# Fitting a nanobody to a β-hydroxyacyl-ACP dehydratase

How do you grip a protein surface where charged and greasy side chains stand side by side? Covering the greasy ones sheds water favorably, but covering a charge is costly unless it finds a partner. That was the problem posed by a set of strands on our target, a β-hydroxyacyl-ACP dehydratase from a Prevotellaceae bacterium. All the structures and binding effects here were computed, and none was measured.

The target sequence: MQLLNSLFRVVDRRQEGEQTVFDVELCAEHLIYRAHFPGHPITPGVCVMQMVCELAAEIVGHPVHMTGAKNVKFLAPIIPTATPRVTVRMIVEPTRIVAAVEGGEQVMAKLSLCHEA

The starting nanobody: QVQLQESGGGLVAAGGSLRLSCAASGNLSSIYAAGWYRQAPGKERELVASITRSGSTKYADSVKGRFTISRDNAKNTVYLAMASLKPEDTAVYYCAASDDEIAEYFPDLAHFWDYWGQGTQVTVSS

Computed backbone of the complex, before any changes:
Amino acid sequence: MQLLNSLFRVVDRRQEGEQTVFDVELCAEHLIYRAHFPGHPITPGVCVMQMVCELAAEIVGHPVHMTGAKNVKFLAPIIPTATPRVTVRMIVEPTRIVAAVEGGEQVMAKLSLCHEA
Amino acid sequence: QVQLQESGGGLVAAGGSLRLSCAASGNLSSIYAAGWYRQAPGKERELVASITRSGSTKYADSVKGRFTISRDNAKNTVYLAMASLKPEDTAVYYCAASDDEIAEYFPDLAHFWDYWGQGTQVTVSS
């Protein structure tokens, strides 16, 4: 299941030192949000992790397959109607993806994922 | 939960030295990264130095060669040795720590640090 250009789209991409920074827009009308949850759309944690992997693939130029999670923290709910844009900061290493999802100055999620490319 | 307490601040003449300490309490084995920030009056809080769990360090350009961050994991304490102090170093110095490795990758971003001390004043007289 691909989420890029379905659940979210990339609005901007920039490089800040070793970090790649994406501004993404969430599709509040996406069917996932009707299921999770009716009347109260919240981005599922598995979708946040998949978004990070899909954005990592944009950086490395090939699919990225998550093999585990070292540390995943969901610090605030990502509600597409309240926070339609989020910033995803990423560093992609050979076996690790380190990412943070921000809504304005609020950290919504912090992720350290294992992968094989 | 980690609680941080700074000590060692005070008044010192230009060219002098101070050593700041940051004692961590609570579940201390979970501290991954530590750092020192400072905030001068009318300025934004800025990273001074950071140290990873493995001992790798970063320094602001303005303090490089003069300040040394270190940590003693057995004592759960982080230090900032400050030498060749200048009036421009006058600020409130804050200890920060994180219980995950993510702050190690983004030490310049204050909102990624999980725990903060109350701050200690350092005043460098000309």
């Amino acid at each position: 299941m691909q989420l890029l250009n379905s659940l979210f789209r990339v609005v901007d991409r920039r490089q800040e030192g070793e970090q790649t920074v994406f501004d993404v827009e969430l599709c509040a009308e996406h069917l996932i949000y009707r299921a999770h949850f009716p009347g109260h759309p919240i981005t599922p944690g598995v979708c946040v992790m998949q978004m990070v992997c899909e954005l990592a693939a944009e950086i490395v130029g090939h699919p990225v397959h998550m093999t585990g999670a070292k540390n995943v923290k969901f610090l605030a709910p990502i509600i597409p109607t309240a926070t339609p844009r989020v910033t995803v900061r990423m560093i992609v290493e050979p076996t690790r993806i380190v990412a943070a999802v921000e809504g304005g100055e609020q950290v919504m999620a912090k992720l350290s994922l294992c992968h094989e490319a | 939960q980690v609680q941080l307490q700074e000590s060692g601040g005070g008044l010192v003449a230009a060219g002098g030295s101070l050593r700041l300490s940051c004692a961590a309490s609570g579940n201390l084995s979970s501290i991954y990264a530590a750092g020192w920030y400072r905030q001068a009056p009318g300025k934004e809080r800025e990273l001074v130095a950071s140290i990873t769990r493995s001992g790798s360090t970063k320094y602001a350009d303005s303090v490089k060669g003069r300040f040394t961050i270190s940590r003693d994991n057995a004592k759960n304490t982080v230090y900032l040795a400050m030498a060749s102090l200048k009036p421009e170093d006058t600020a409130v110095y804050y200890c920060a720590a994180s219980d995950d490795e993510i702050a190690e990758y983004f030490p310049d971003l204050a909102h990624f640090w999980d725990y903060w001390g109350q701050g200690t004043q350092v005043t460098v007289s000309s």

Residues are numbered sequentially along each chain, not by an antibody scheme. Every substitution fell in the binder's CDR3 loop, and each mutant was made from, and compared with, the best design so far, which I'll call the working design.

## F106L

We began with a nanobody that had no reliable placement on the target, so its Phe106 had no known partners. Replacing that ring with leucine reduced predicted binding. The mutant's placement was just as uncertain, leaving no contacts to explain the result.

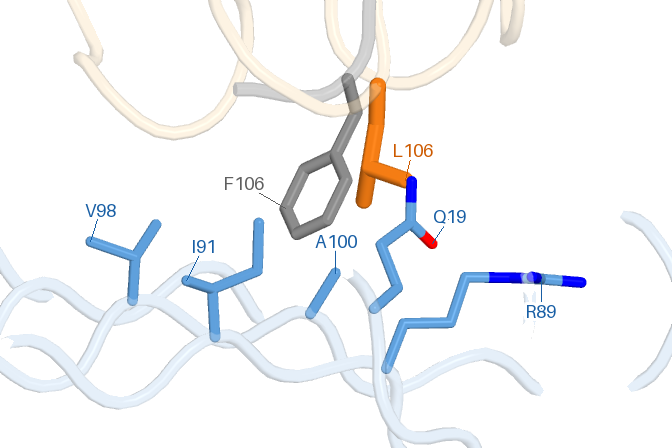
F106L near target Gln19, Arg89, Ile91, Val98 and Ala100, with the old side chain gray, the new one orange and target residues blue. Dashes in these pictures mark polar contacts in a single prediction; a bond that most other predictions lack is treated as absent in the text.

## D99G and F106L

This mutant repeated the leucine and removed the side chain of binder Asp99, whose partners were also unknown. The modelled interaction got weaker, again without a trustworthy pose. F106L had been unfavorable alone, so we cannot simply blame the glycine.

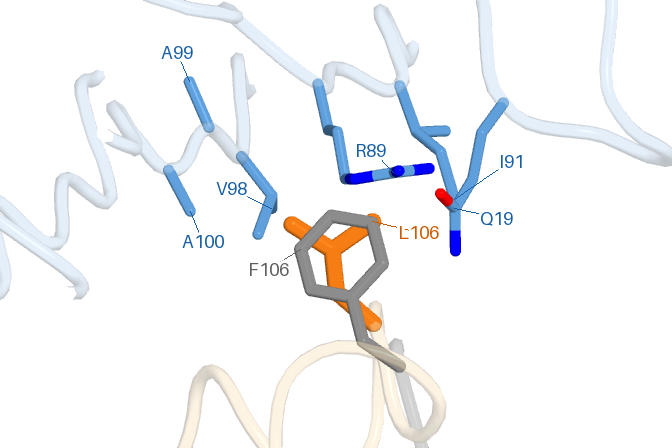
F106L in the double mutant, with target Gln19, Arg89, Ile91, Val98, Ala99 and Ala100.

## D100L and F106Y

Here binder Asp100 became leucine and Phe106 gained a hydroxyl, with neither original residue yet reliably located. The pair was expected to reduce affinity. No dependable complex emerged to help separate their effects, and we kept the starting sequence.

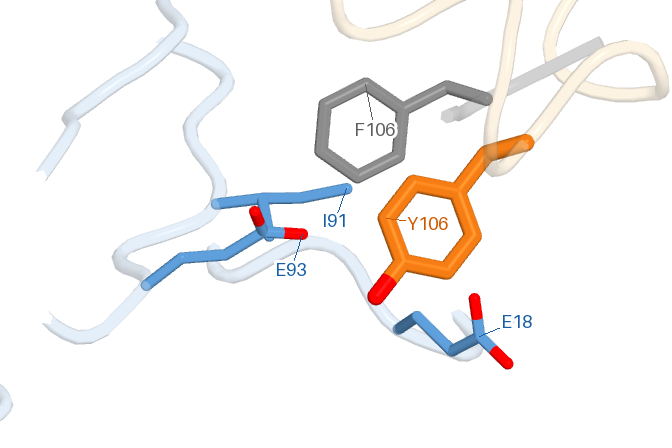
F106Y with target Glu18, Ile91 and Glu93, the old binder laid onto the new pose.

## A103T

Binder Ala103, likewise without established contacts, became threonine. This substitution was predicted to stabilize the complex, and it gave us a new working design with an interface we could read. Thr103 made a hydrogen bond to target Lys110. Alanine's methyl group cannot do that, so the added hydroxyl plausibly helped fix the loop in place.

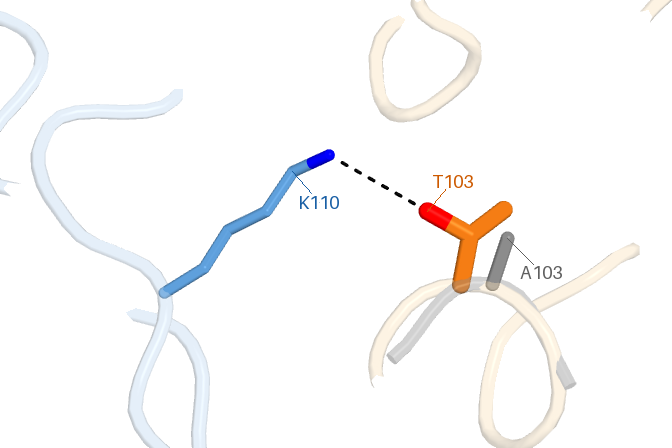
A103T beside target Lys110.

## D100T

In this complex, binder Asp100 lay against target Lys73 and formed salt bridges with both Lys73 and Lys110. With threonine in its place, predicted binding fell sharply, and the nanobody no longer settled into a clear position. Threonine is polar but neutral, so it probably could not compensate two neighboring positive charges.

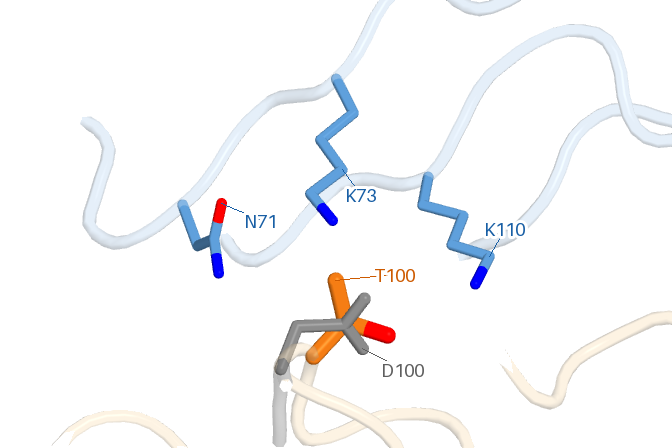
D100T with target Asn71, Lys73 and Lys110.

## F112R

Binder Phe112 rested on target Ala100, Glu102 and Val107, while its backbone hydrogen-bonded to Lys110. Substituting arginine was predicted to destabilize the complex, and the pose became uncertain. A nearby glutamate might seem to invite a positive charge, but the alanine and valine probably favor nonpolar cover, and Lys110 could repel it.

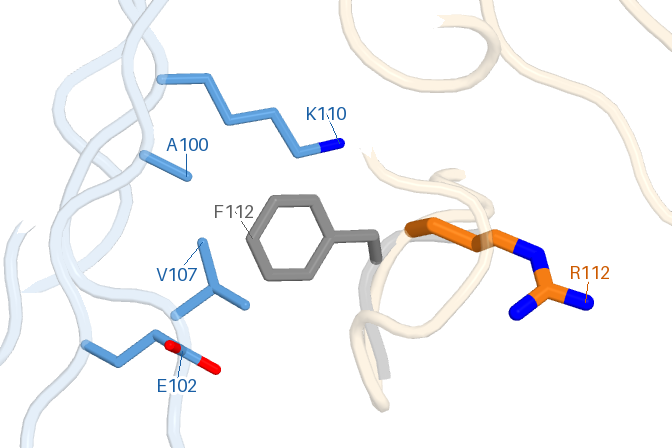
F112R among target Ala100, Glu102, Val107 and Lys110.

## I102E

Binder Ile102 nestled among target Asn71, Val98, Lys110, Leu111 and Ser112. When it became glutamate, the modelled interaction weakened. The new side chain hydrogen-bonded to Asn71 and still touched Val98 and Lys110, but lost Leu111 and Ser112. Elsewhere, binder Glu101 gained a salt bridge to target Lys70, while binder Asp99 lost one to Lys73. The new polar contacts apparently did not repay the loss of a snug hydrophobic fit.

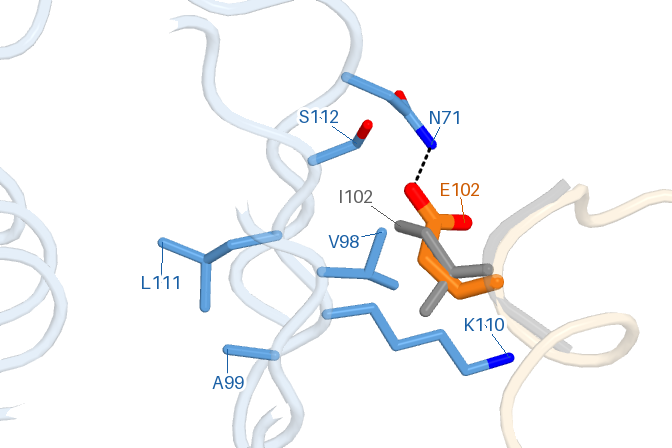
I102E with target Asn71, Val98, Ala99, Lys110, Leu111 and Ser112.

## T103W

Binder Thr103, with its hydrogen bond to target Lys110, was exchanged for tryptophan. Predicted binding was reduced. For all its surface, the indole found no lasting contact with the target, so the mutant seems to have given up a useful bond for nothing in return.

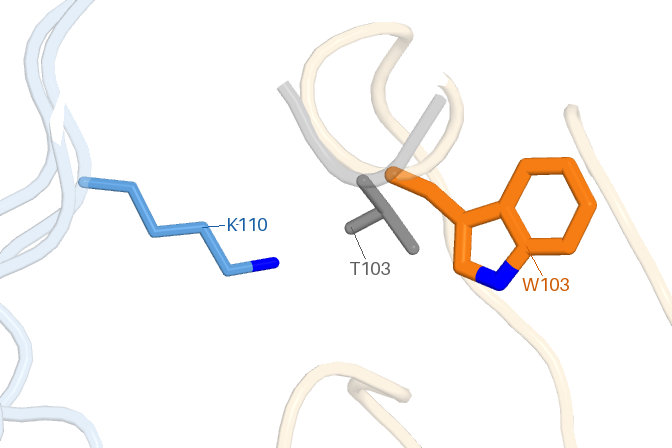
T103W beside target Lys110.

## T103W and D114Y

The same tryptophan was now combined with tyrosine in place of binder Asp114. Both original residues engaged target Lys110, the threonine by a hydrogen bond and the aspartate by a salt bridge. The modelled interaction got much weaker, and no reliable pose remained. Because the loss exceeded that of T103W alone, removing the acid probably did additional harm.

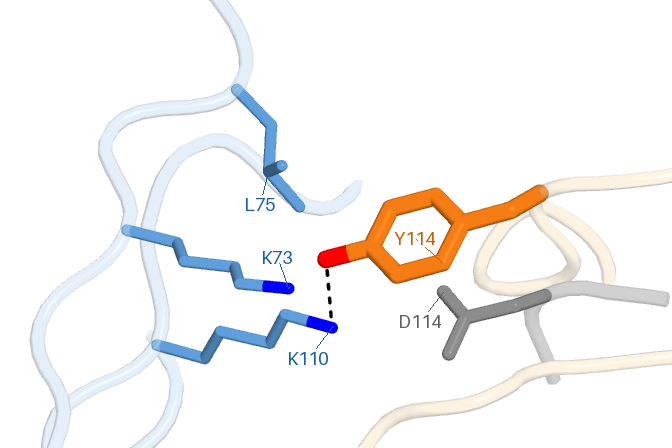
D114Y with target Lys73, Leu75 and Lys110.

## E101D

Binder Glu101 leaned on target Lys70 and hydrogen-bonded to Asn71 and Ser112. Shortening it by one methylene to aspartate was expected to enhance affinity, and this mutant became the working design. Asp101 kept the bond to Asn71 and engaged target Arg96 through both a salt bridge and a backbone hydrogen bond. Binder Asp114 also picked up a salt bridge to Lys73. The charge was the same, so the gain likely came from placing it better.

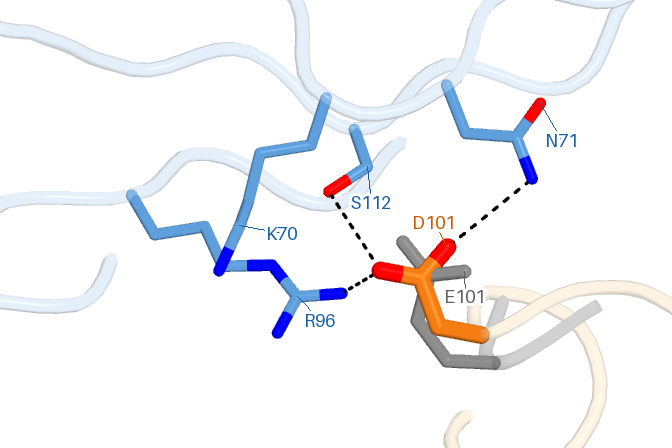
E101D with target Lys70, Asn71, Arg96 and Ser112.

## D100Y and F112I

Two binder residues changed together: Asp100, which bridged target Lys73 and Lys110, became tyrosine, and Phe112, which covered target Ala100, Glu102 and Val107, became isoleucine. The pair was predicted to destabilize the complex severely, leaving its geometry unresolved. Given D100T, the missing charge is a reasonable suspect, but the isoleucine was never tested alone.

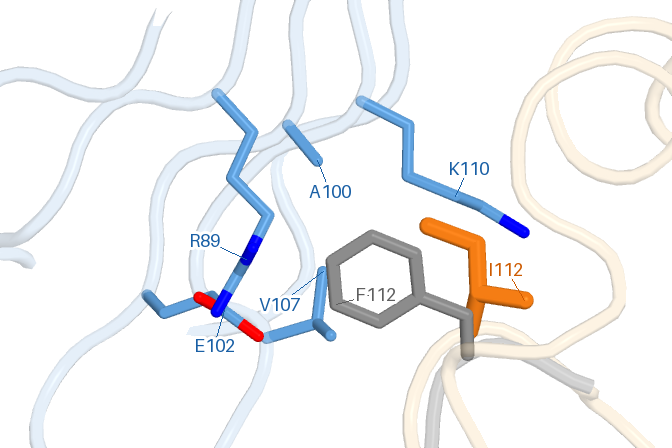
F112I with target Arg89, Ala100, Glu102, Val107 and Lys110.

## I102N and F106Y

This mutant put asparagine at binder Ile102, in the niche by target Val98 and Leu111, and tyrosine at binder Phe106, which lay over target Gln19, Arg89 and Val98. Predicted binding dropped steeply, and the placement became unreliable. Both substitutions brought polar groups toward Val98, which may have been costly, though we cannot divide the loss between them.

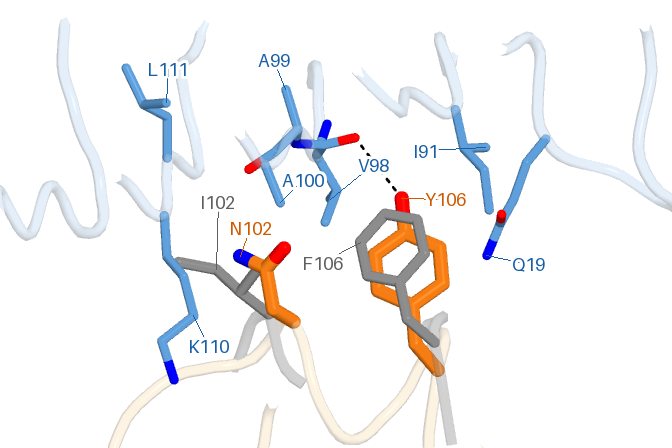
I102N and F106Y with target Gln19, Ile91, Val98, Ala99, Ala100, Lys110 and Leu111.

## W113Y

Binder Trp113 had no persistent contact with the target. Changing it to tyrosine was nevertheless expected to reduce affinity. The tyrosine also stayed clear of the target, and binder Phe106 even gained a contact with target Ile91. The contacts do not explain this result; perhaps the tryptophan supports the loop's shape.

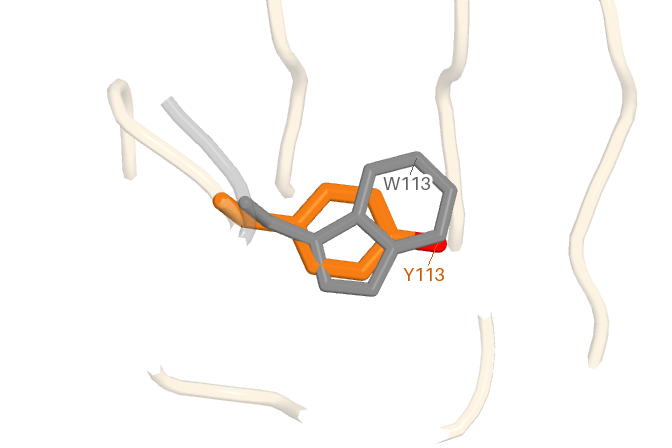
W113Y, with no target residue close enough to be drawn.

## D100N

We returned to binder Asp100 and its salt bridges with target Lys73 and Lys110, this time substituting asparagine. The modelled interaction became far weaker, with no well-defined pose. Asparagine has nearly the same size and shape as aspartate, which makes this our clearest evidence that the position needs the negative charge itself.

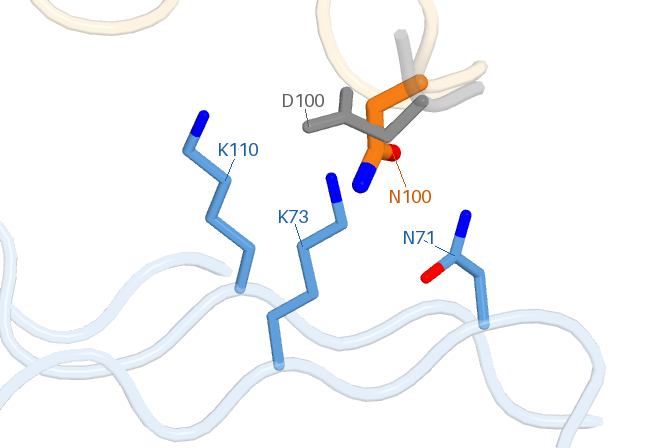
D100N with target Asn71, Lys73 and Lys110.

## L109I and H111R

Binder Leu109, which touched target Arg89, became isoleucine. Binder His111, which hydrogen-bonded to target Glu102 and lay against Glu105 and Val107, became arginine. Predicted binding improved, and both substitutions entered the working design.

Ile109 kept the contact with Arg89. Arg111 stayed on Val107 and formed salt bridges with both glutamates, although it also came near the like charge of Arg89. Binder Phe106 additionally reached target Ile91. The salt bridges offer an attractive explanation, but neither substitution was tested separately.

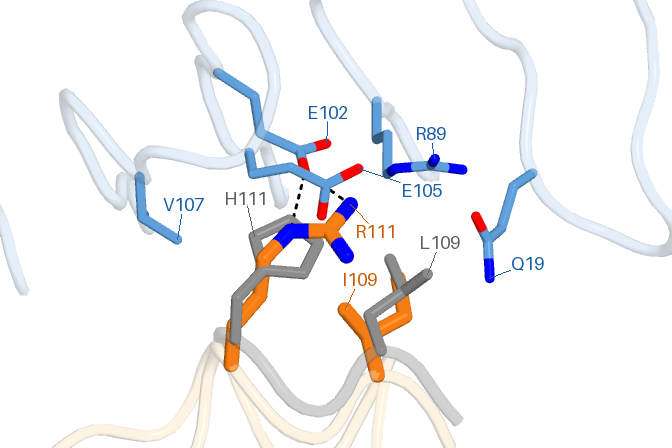
L109I and H111R with target Gln19, Arg89, Glu102, Glu105 and Val107.

## I102F

Binder Ile102, still enclosed by target Asn71, Val98, Lys110, Leu111 and Ser112, was enlarged to phenylalanine. This was expected to reduce affinity greatly. The ring retained Val98 and Lys110 and reached target Ala99 and Ala100, but lost the other three neighbors. Taken with I102E, that suggests the niche selects for isoleucine's compact shape as well as its nonpolar character.

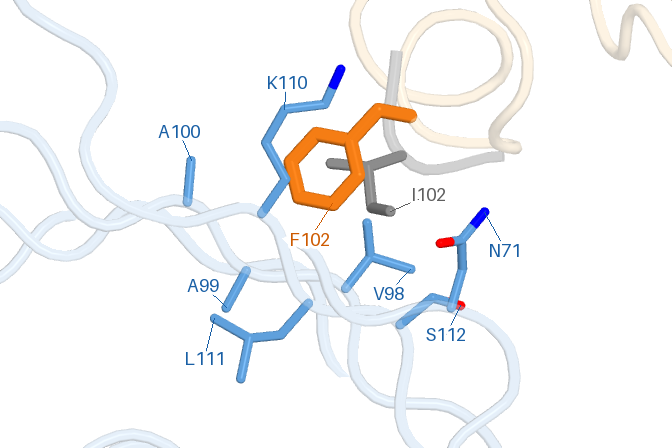
I102F with target Asn71, Val98, Ala99, Ala100, Lys110, Leu111 and Ser112.

## P107A and F112M

Binder Pro107, which had no regular partner on the target, became alanine, while binder Phe112, on target Ala100, Glu102 and Val107, became methionine. The modelled interaction got stronger, and we carried both forward.

Ala107 remained out of contact, and Met112 preserved the phenylalanine's partners, including the backbone bond to Lys110. Binder Phe106 left target Ile91 and gained Ala99 and Ala100, while binder Asp101 lost a hydrogen bond to target Ser112. A freer backbone or a more pliable side chain may have let the loop settle, but we cannot credit either alone.

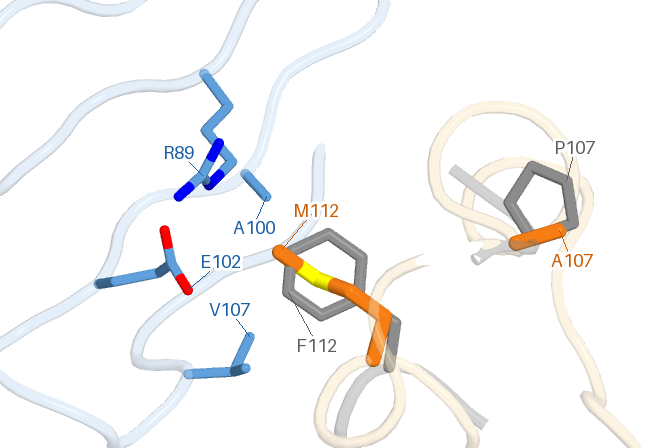
P107A and F112M with target Arg89, Ala100, Glu102 and Val107.

## D114E

Binder Asp114, paired with target Lys73 and Lys110, was lengthened to glutamate. Predicted binding was essentially unchanged, so the working design kept its aspartate. Both salt bridges survived, presumably because flexible lysines can accommodate an acid of either length.

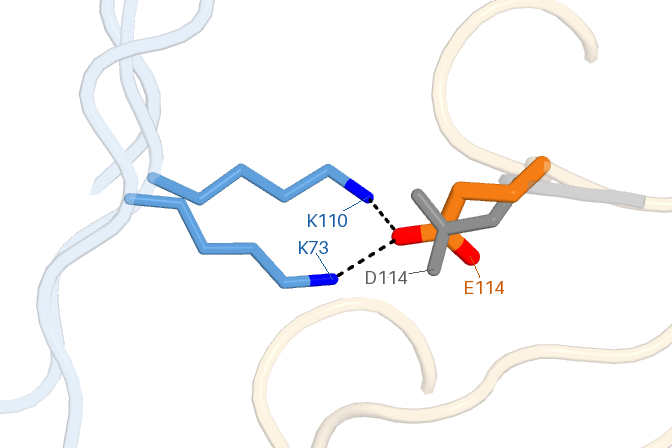
D114E with target Lys73 and Lys110.

## The design and its interface

The best design overall carried E101D, A103T, P107A, L109I, H111R and F112M. Its predicted binding was far stronger than that of the starting nanobody, and its interface was modelled with confidence.

Its sequence: QVQLQESGGGLVAAGGSLRLSCAASGNLSSIYAAGWYRQAPGKERELVASITRSGSTKYADSVKGRFTISRDNAKNTVYLAMASLKPEDTAVYYCAASDDDITEYFADIARMWDYWGQGTQVTVSS

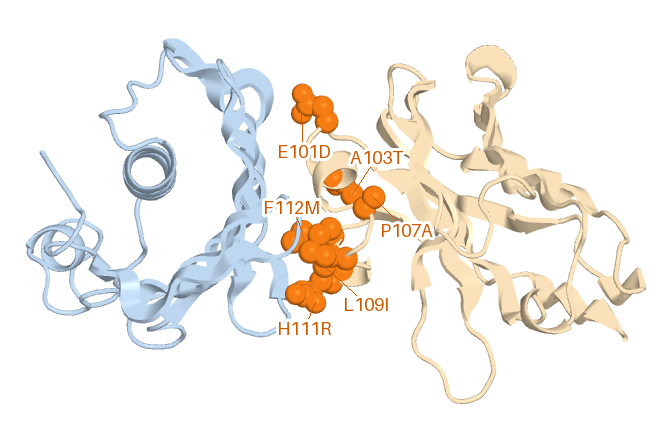
The whole final complex, with the target pale blue, the binder pale orange and the side chains that differ from the start as orange spheres.

So what does this target want? The predictions favor acids facing its Lys73 and Lys110, supplied by binder Asp99, Asp100 and Asp114. Asp100 tolerated no neutral replacement tried, whereas position 114 accepted either acid. They also favor a small hydroxyl side chain at binder 103 for Lys110, and a short acid at 101 for target Arg96.

Alongside those charges, the models favor fitted nonpolar contacts: binder Ile102 by target Val98 and Leu111, Phe106 over Val98 and the adjoining alanines, and methionine or phenylalanine at 112 against Ala100 and Val107. Binder Tyr105, never varied, covered target Ile91 and Val98 and hydrogen-bonded to Glu93. Ile109 rested on target Arg89, and Arg111 ended with a salt bridge to Glu102, though these two were favored only as a pair.

The predictions argue against neutralizing the acids at the lysines, putting charge at binder 102 or 112, or placing bulky rings at 102 or 103. They also favor keeping Trp113, even though it made no lasting contact with the target.